Nanobody mutations against 6-pyruvoyl tetrahydrobiopterin synthase

The nanobody covered a largely hydrophobic surface of 6-pyruvoyl tetrahydrobiopterin synthase, made up of an exposed strand edge, the neighboring helix and nearby loops. All structures and binding effects described here were predicted by computation, and none was measured.

Target sequence: MYKLVSFVAVVVTVHGEVDPVTGMVMNLTDLKEYMEEAIMKPLDHKNLDLDVPYFADIVSTTENVAVYIWENLQKFLPVGVLYKVKVYETDNNIVVYKGE

Starting nanobody: QVQLQESGGGLVQAGGSLRLSCAASGNWYDFLMEGWYRQAPGKERELVASIWMYYHKSYADSVKGRFTISRDNAKNTVYLQMNSLKPEDTAVYYCAAWAIMYLQWYPREISISGYWGQGTQVTVSS

Co-folded model of the target and the binder:
């Protein structure tokens, strides 16, 4: 499968109190917009080492991509809401990051 | 899993028009992004046009005013209307999508996966 970026899939997990009106931890439209801004716009169809300033000084391993995604998402999310970022470089090469 | 099937490519003279189609089939919850990329011989694949969340459209500068991306929501089909074609538009055109594969209510979990079509050749002769 040809990758759109350096990975084929991302799973984002948030937690917190469920909104009693929506039945959700977070508005889905907002979460989609945060994923667009934090993951897709900066990384889609990019050479990470050449085109993404963060990776000029940090090796673009799958682990470091997961950290990058976490840090970018955290800009939009309240502290304590972001629980997990899981990055699939391939179906068999998977990194999980929980904000160590 | 999502399958993307392109159609509508072919040979056309400069100044002509083509309409590419990308039909999505399989299983998914929703689409975050759908788009068209192209790759000319010896060049890197480039984004041509995209739709985010079914309505936010974006275009490469090289095709603005000539190409239009659109979507038939009932058919889950994305189109690229290509007008005023130039020889430099010659490339393999690929449909691509970022699909939300599942959405868990509690804890909130979103999985997105990227998919590509097999590509369709567009050749613009002078």

Residues were numbered sequentially along each chain, without an antibody numbering scheme. At the start, binder CDR3 residues 108, 110, 112 and 114 made backbone hydrogen bonds to target Val14, Val12, Val10 and Val8, while CDR1 and CDR2 lay against the helix. Each candidate was compared with the parent sequence, the best design up to that point. All mutations were in the binder.

The first candidate carried Trp52→Tyr in CDR2 and ranked lower. The tryptophan had rested against target Glu36 and Met40. The mutant could not be placed reliably on the target, so its contacts offered no explanation, and the parent sequence was kept.

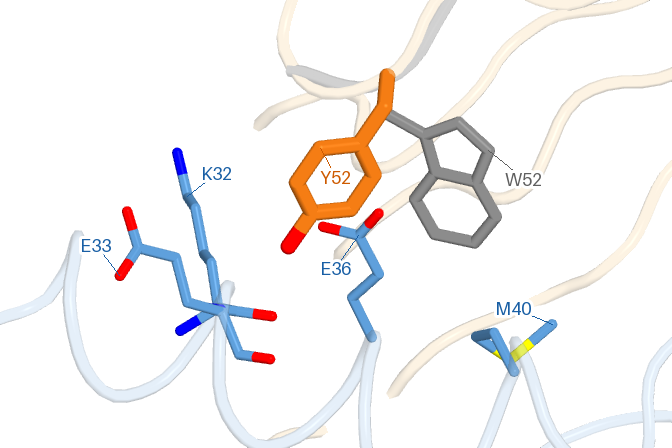
Trp52→Tyr overlaid on the earlier design's pose near target Glu36 and Met40, with the old side chain gray, the new one orange and target residues blue. Here and below, any dashes link polar atoms that lie close in one sampled model; the text goes by what most predictions agree on, which may be fewer bonds.

With Arg108→Ser and Ile112→Leu in CDR3, predicted affinity rose. Both positions kept their backbone hydrogen bonds. Serine gave up the arginine's packing against target Val14, Met24, Val25 and Leu31, and leucine retained Met40 but not Val10 or Met35. Removing a charge from hydrophobic surroundings may have helped, although the contacts did not clearly explain the gain. Both mutations entered the parent sequence.

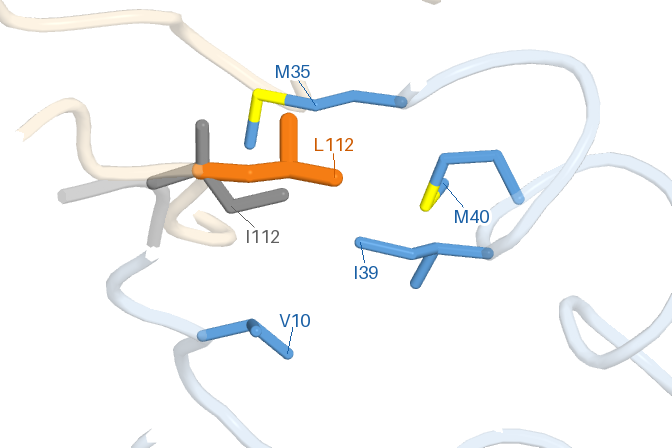
Ile112→Leu beside target Val10, Met35, Ile39 and Met40.

Tyr102→Ile and Ser113→Arg, also in CDR3, increased predicted affinity. Isoleucine stayed against target Leu28 but lost Met24. Where serine had only grazed the strand, the longer arginine lay over target Ala9 and formed a salt bridge with Asp91. That charge pair was a plausible contributor, though it was not tested alone. Both mutations were carried forward.

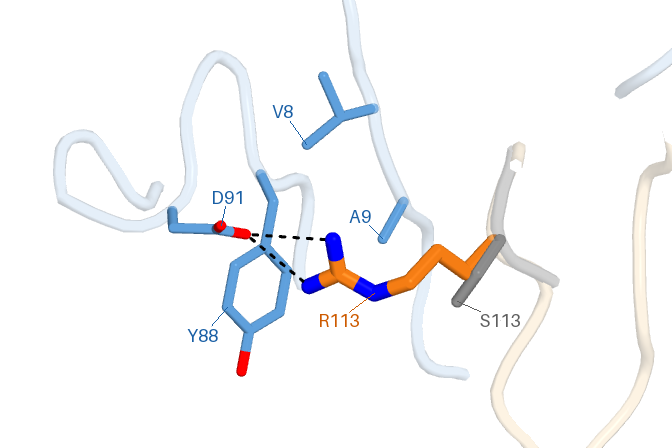
Ser113→Arg with target Val8, Ala9, Tyr88 and Asp91.

The next candidate combined Asp30→Leu in CDR1 with Tyr106→Lys in CDR3, and predicted affinity fell sharply. Leucine traded the aspartate's salt bridge to target Lys32 for contact with Leu28. Lysine found no lasting partner, whereas tyrosine had covered target Val18 and Val25. Either loss could have been costly, and the pair was discarded.

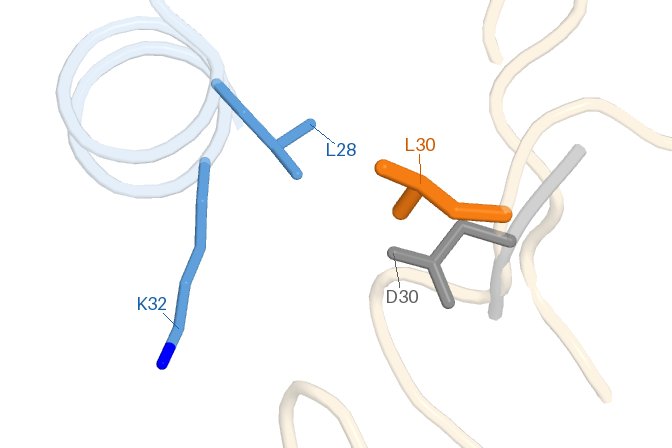
Asp30→Leu near target Leu28 and Lys32.

Trp52→Tyr was tried again, now with Ser108→Ile, and the candidate ranked higher. Tyrosine kept the contacts with target Glu36 and Met40 and added a hydrogen bond to Asp44. Isoleucine preserved the backbone pairing and nestled against target Val14, Val25 and Leu28, a natural setting for a nonpolar side chain. Since tyrosine had fared worse in the starting design, either its effect depended on the background or isoleucine outweighed it. This became the parent sequence.

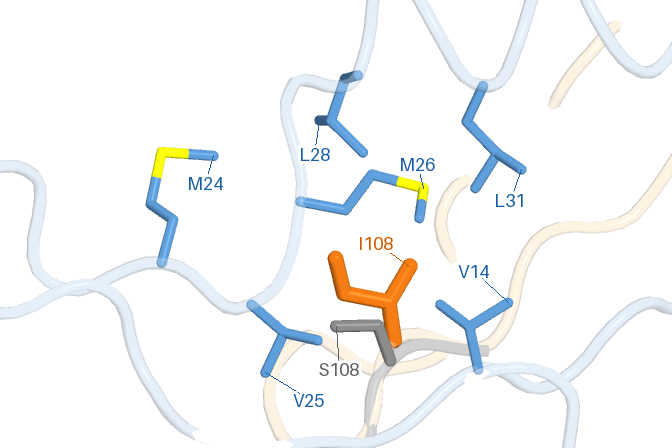
Ser108→Ile among target Val14, Val25, Leu28 and their neighbors.

Predicted affinity decreased with Tyr52→Trp and Met53→Phe in CDR2. Tryptophan still met target Glu36 and Met40 but lacked the hydrogen bond to Asp44. Phenylalanine kept the methionine's contacts with target Lys32 and Glu36 and lost Glu33. A rigid ring may have fitted between these long polar side chains less well than flexible methionine, but the two effects could not be separated. Neither mutation was kept.

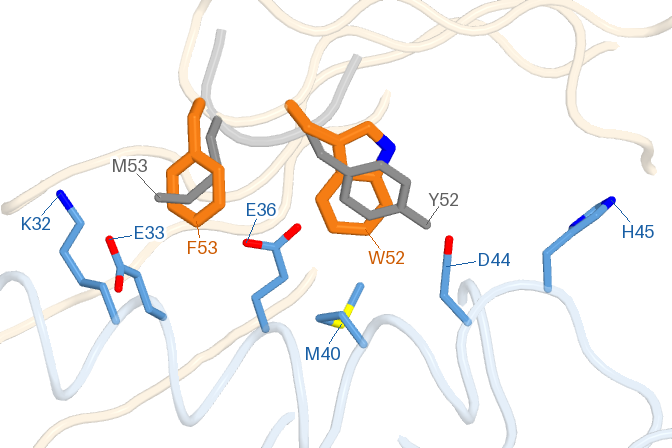
Tyr52→Trp and Met53→Phe facing target Lys32, Glu33, Glu36, Met40 and Asp44.

Ile110→Met with Leu112→Ile in CDR3 left predicted affinity about the same. Methionine held on to target Leu31 and Met35, exchanging side-chain contact with Val12 for Leu28 and Lys32. Isoleucine added target Val10 to the existing Met35, Ile39 and Met40. The groove between strand and helix seemed to accept nonpolar side chains of several shapes. The parent sequence stood.

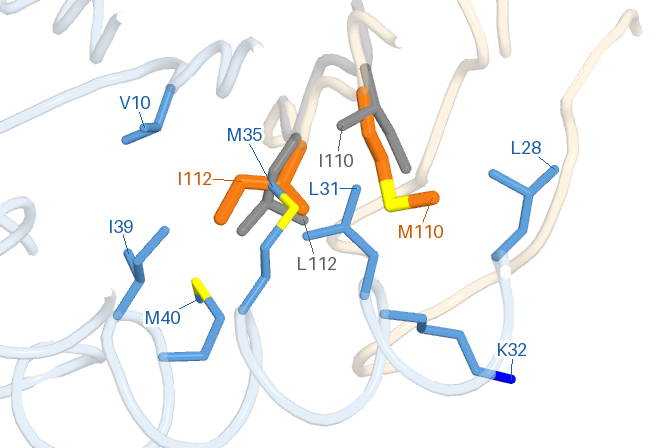
Ile110→Met and Leu112→Ile against target Val10, Leu31, Met35, Ile39 and Met40.

A candidate with Ile100→Val and Ile108→Leu in CDR3 ranked level with the parent sequence. The shorter valine no longer reliably reached target Lys32, and leucine kept Val14 and Leu28 while losing Val25. These contacts apparently mattered little, and the mutations were not adopted.

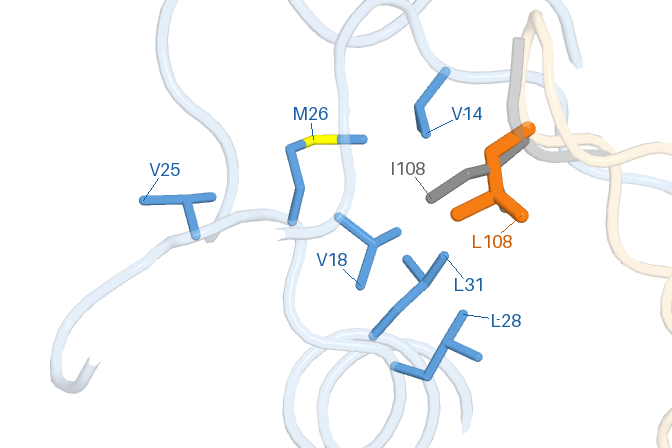
Ile108→Leu near target Val14, Val25 and Leu28.

Ile100→Phe together with Pro107→Gly in CDR3 also brought no clear change in predicted affinity. Phenylalanine extended from target Lys32 to Met35, while glycine only skimmed Thr13 and His15, where proline had sat closely. A gain and a loss may have cancelled, or both may have been small. The parent sequence was retained.

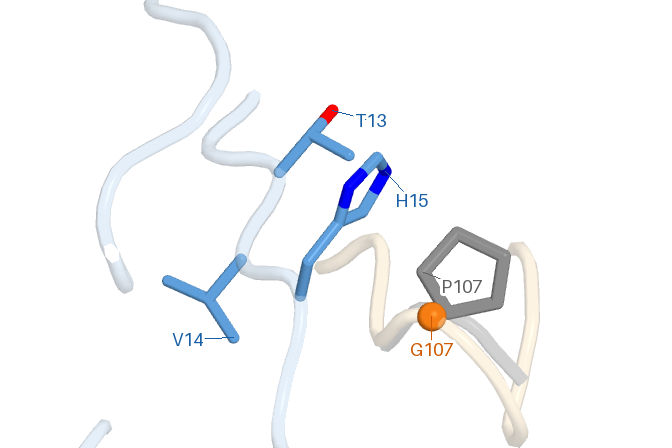
Pro107→Gly beside target Thr13, Val14 and His15.

The single mutation Ile100→Leu raised predicted affinity. Isoleucine had touched only target Lys32, whereas leucine, which branches farther from the backbone, also reached Met35. Elsewhere, binder Tyr52 gained a hydrogen bond to target His45 and a few hydrophobic contacts lapsed. Phenylalanine had also reached Met35 without a net gain in its pair, so the precise fit may have counted for more than reach. Leu100 joined the parent sequence.

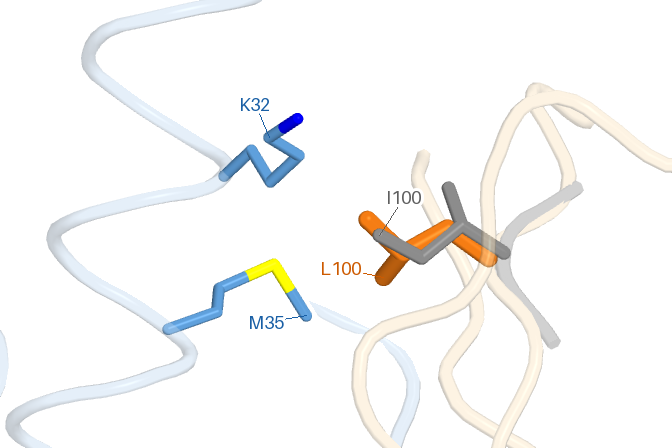
Ile100→Leu with target Lys32 and Met35.

Met53→Asp combined with Ile110→Ala ranked far lower. Aspartate replaced the methionine's packing against target Lys32 and Glu36 with a negative charge close to that glutamate. Alanine kept the backbone bond to target Val12 and the contact with Met35, but fell short of Leu31. Repulsion and an underfilled groove were both likely costs, and the candidate was dropped.

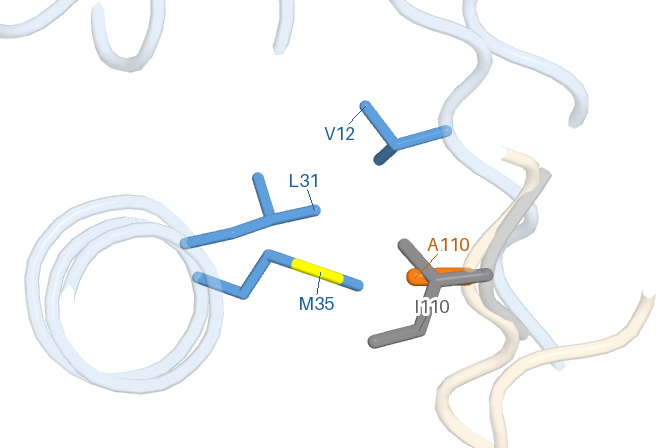
Ile110→Ala facing target Val12, Leu31 and Met35.

Predicted affinity held steady with Ile108→Thr and Ser111→Arg in CDR3. Threonine kept the backbone bond and side-chain contact with target Val14 but lost Leu28. Arginine leaned on target Val11, which serine had scarcely reached, but formed no salt bridge. Position 108 appeared to tolerate a smaller, more polar residue. The parent sequence was unchanged.

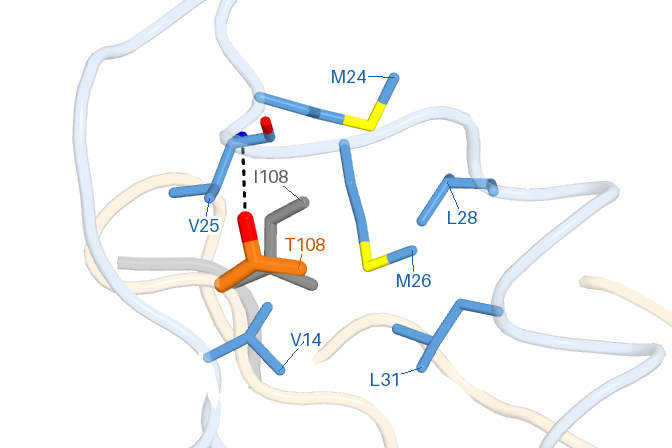
Ile108→Thr near target Val14 and Leu28.

For Trp98→Ile with Ile110→Ala, both in CDR3, predicted affinity fell. The tryptophan had spanned target Leu4, Val5, Phe7, Val8 and Met40 and donated a hydrogen bond to Asp44. Isoleucine touched only target Tyr2, Leu4 and Met40, and alanine again lost Leu31. Shrinking both side chains probably left hydrophobic surface poorly covered, and neither mutation was carried forward.

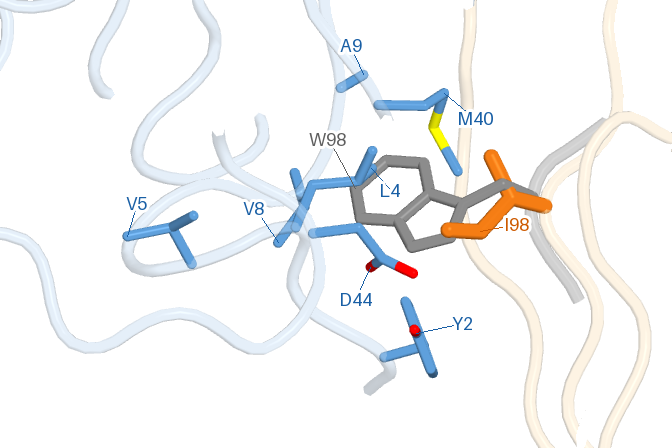
Trp98→Ile among target Tyr2, Leu4, Val5, Val8, Met40 and Asp44.

Pro107→Val and Gly114→Arg in CDR3 made little difference to the ranking. Valine loosened the proline's contact with target Thr13. Arginine kept the backbone hydrogen bond to target Val8 and added no side-chain contact, suggesting that the main chain did the work at this position. The parent sequence stayed in place.

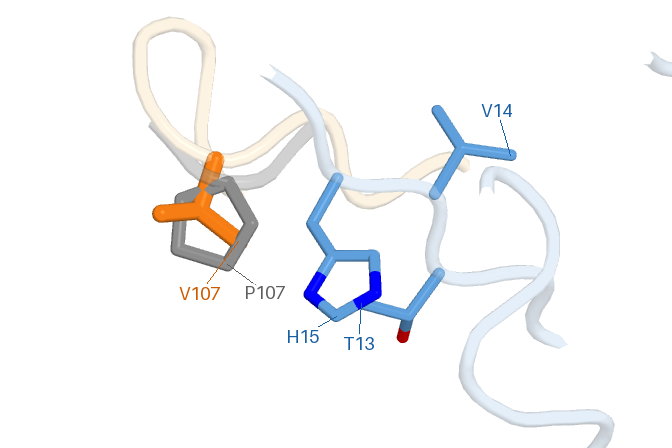
Pro107→Val alongside target Thr13, Val14 and His15.

With Tyr52→Thr and Gly114→Met, predicted affinity was essentially unchanged. Threonine lost the tyrosine's hydrogen bonds to target Asp44 and His45 and made no stable contact, while methionine simply preserved the backbone bond to Val8. The result suggested that the tyrosine's hydrogen bonds were dispensable in this background. The pair was not adopted.

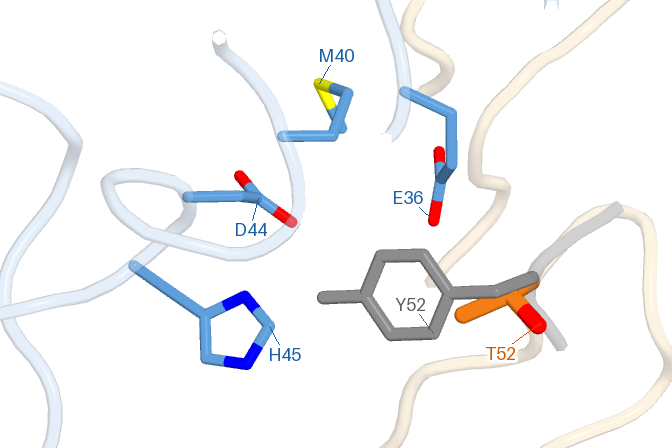
Tyr52→Thr near target Glu36, Met40, Asp44 and His45.

Trp98→Leu paired with Ile110→Ala decreased predicted affinity. Leucine touched target Met40 and Asp44 but lost the tryptophan's hydrogen bond and its coverage of Leu4, Val5, Phe7 and Val8. Alanine once more missed target Leu31. Every candidate containing Ala110 had ranked lower, but it was never tested alone, so its share of the loss remained uncertain. The parent sequence was kept.

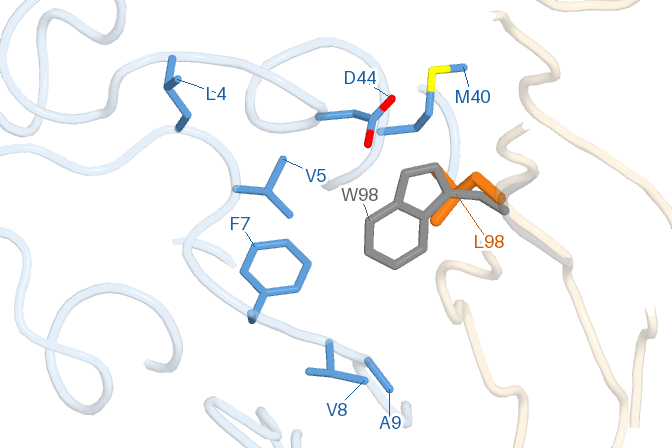
Trp98→Leu with target Leu4, Val5, Phe7, Val8, Met40 and Asp44.

The best design overall was the candidate that introduced Leu100. It ranked far higher than the start, had a confidently predicted interface, and carried Trp52→Tyr, Ile100→Leu, Tyr102→Ile, Arg108→Ile, Ile112→Leu and Ser113→Arg.

Final nanobody: QVQLQESGGGLVQAGGSLRLSCAASGNWYDFLMEGWYRQAPGKERELVASIYMYYHKSYADSVKGRFTISRDNAKNTVYLQMNSLKPEDTAVYYCAAWALMILQWYPIEISLRGYWGQGTQVTVSS

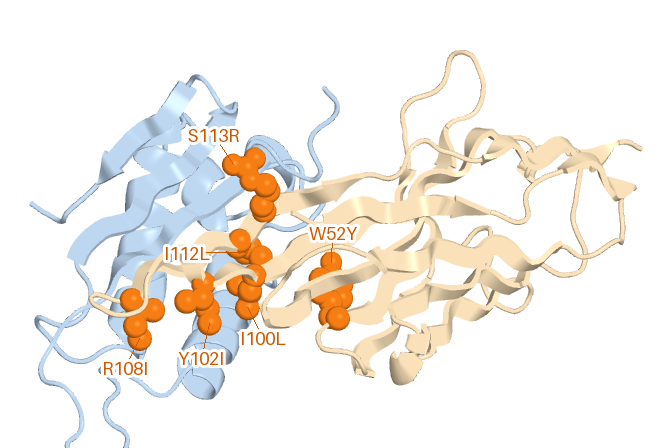
The whole final complex, with the target pale blue, the binder pale orange and side chains that differ from the start as orange spheres.

For this target, the predictions favored a CDR3 paired by its backbone with target Val8 through Val14, with sizable nonpolar side chains at binder positions 110 and 112 filling the groove beside target Leu31, Met35, Ile39 and Met40. They also favored binder Trp98 across the patch from target Leu4 to Val8, Leu100 against target Lys32 and Met35, and methionine at binder position 53. Complementary charges bordered this core, with binder Asp30, Glu109 and Arg113 facing target Lys32, Lys84 and Asp91, although none was tested in isolation.

Binder positions 107, 108, 111 and 114 appeared more permissive, and the preference at 52 depended on context. The changes to avoid, all inferred from paired mutations, were shrinking binder Trp98 or Ile110, placing an acid or an aromatic ring at binder position 53 near target Glu36, and giving up both the Asp30 salt bridge and the hydrophobic cover from binder Tyr106.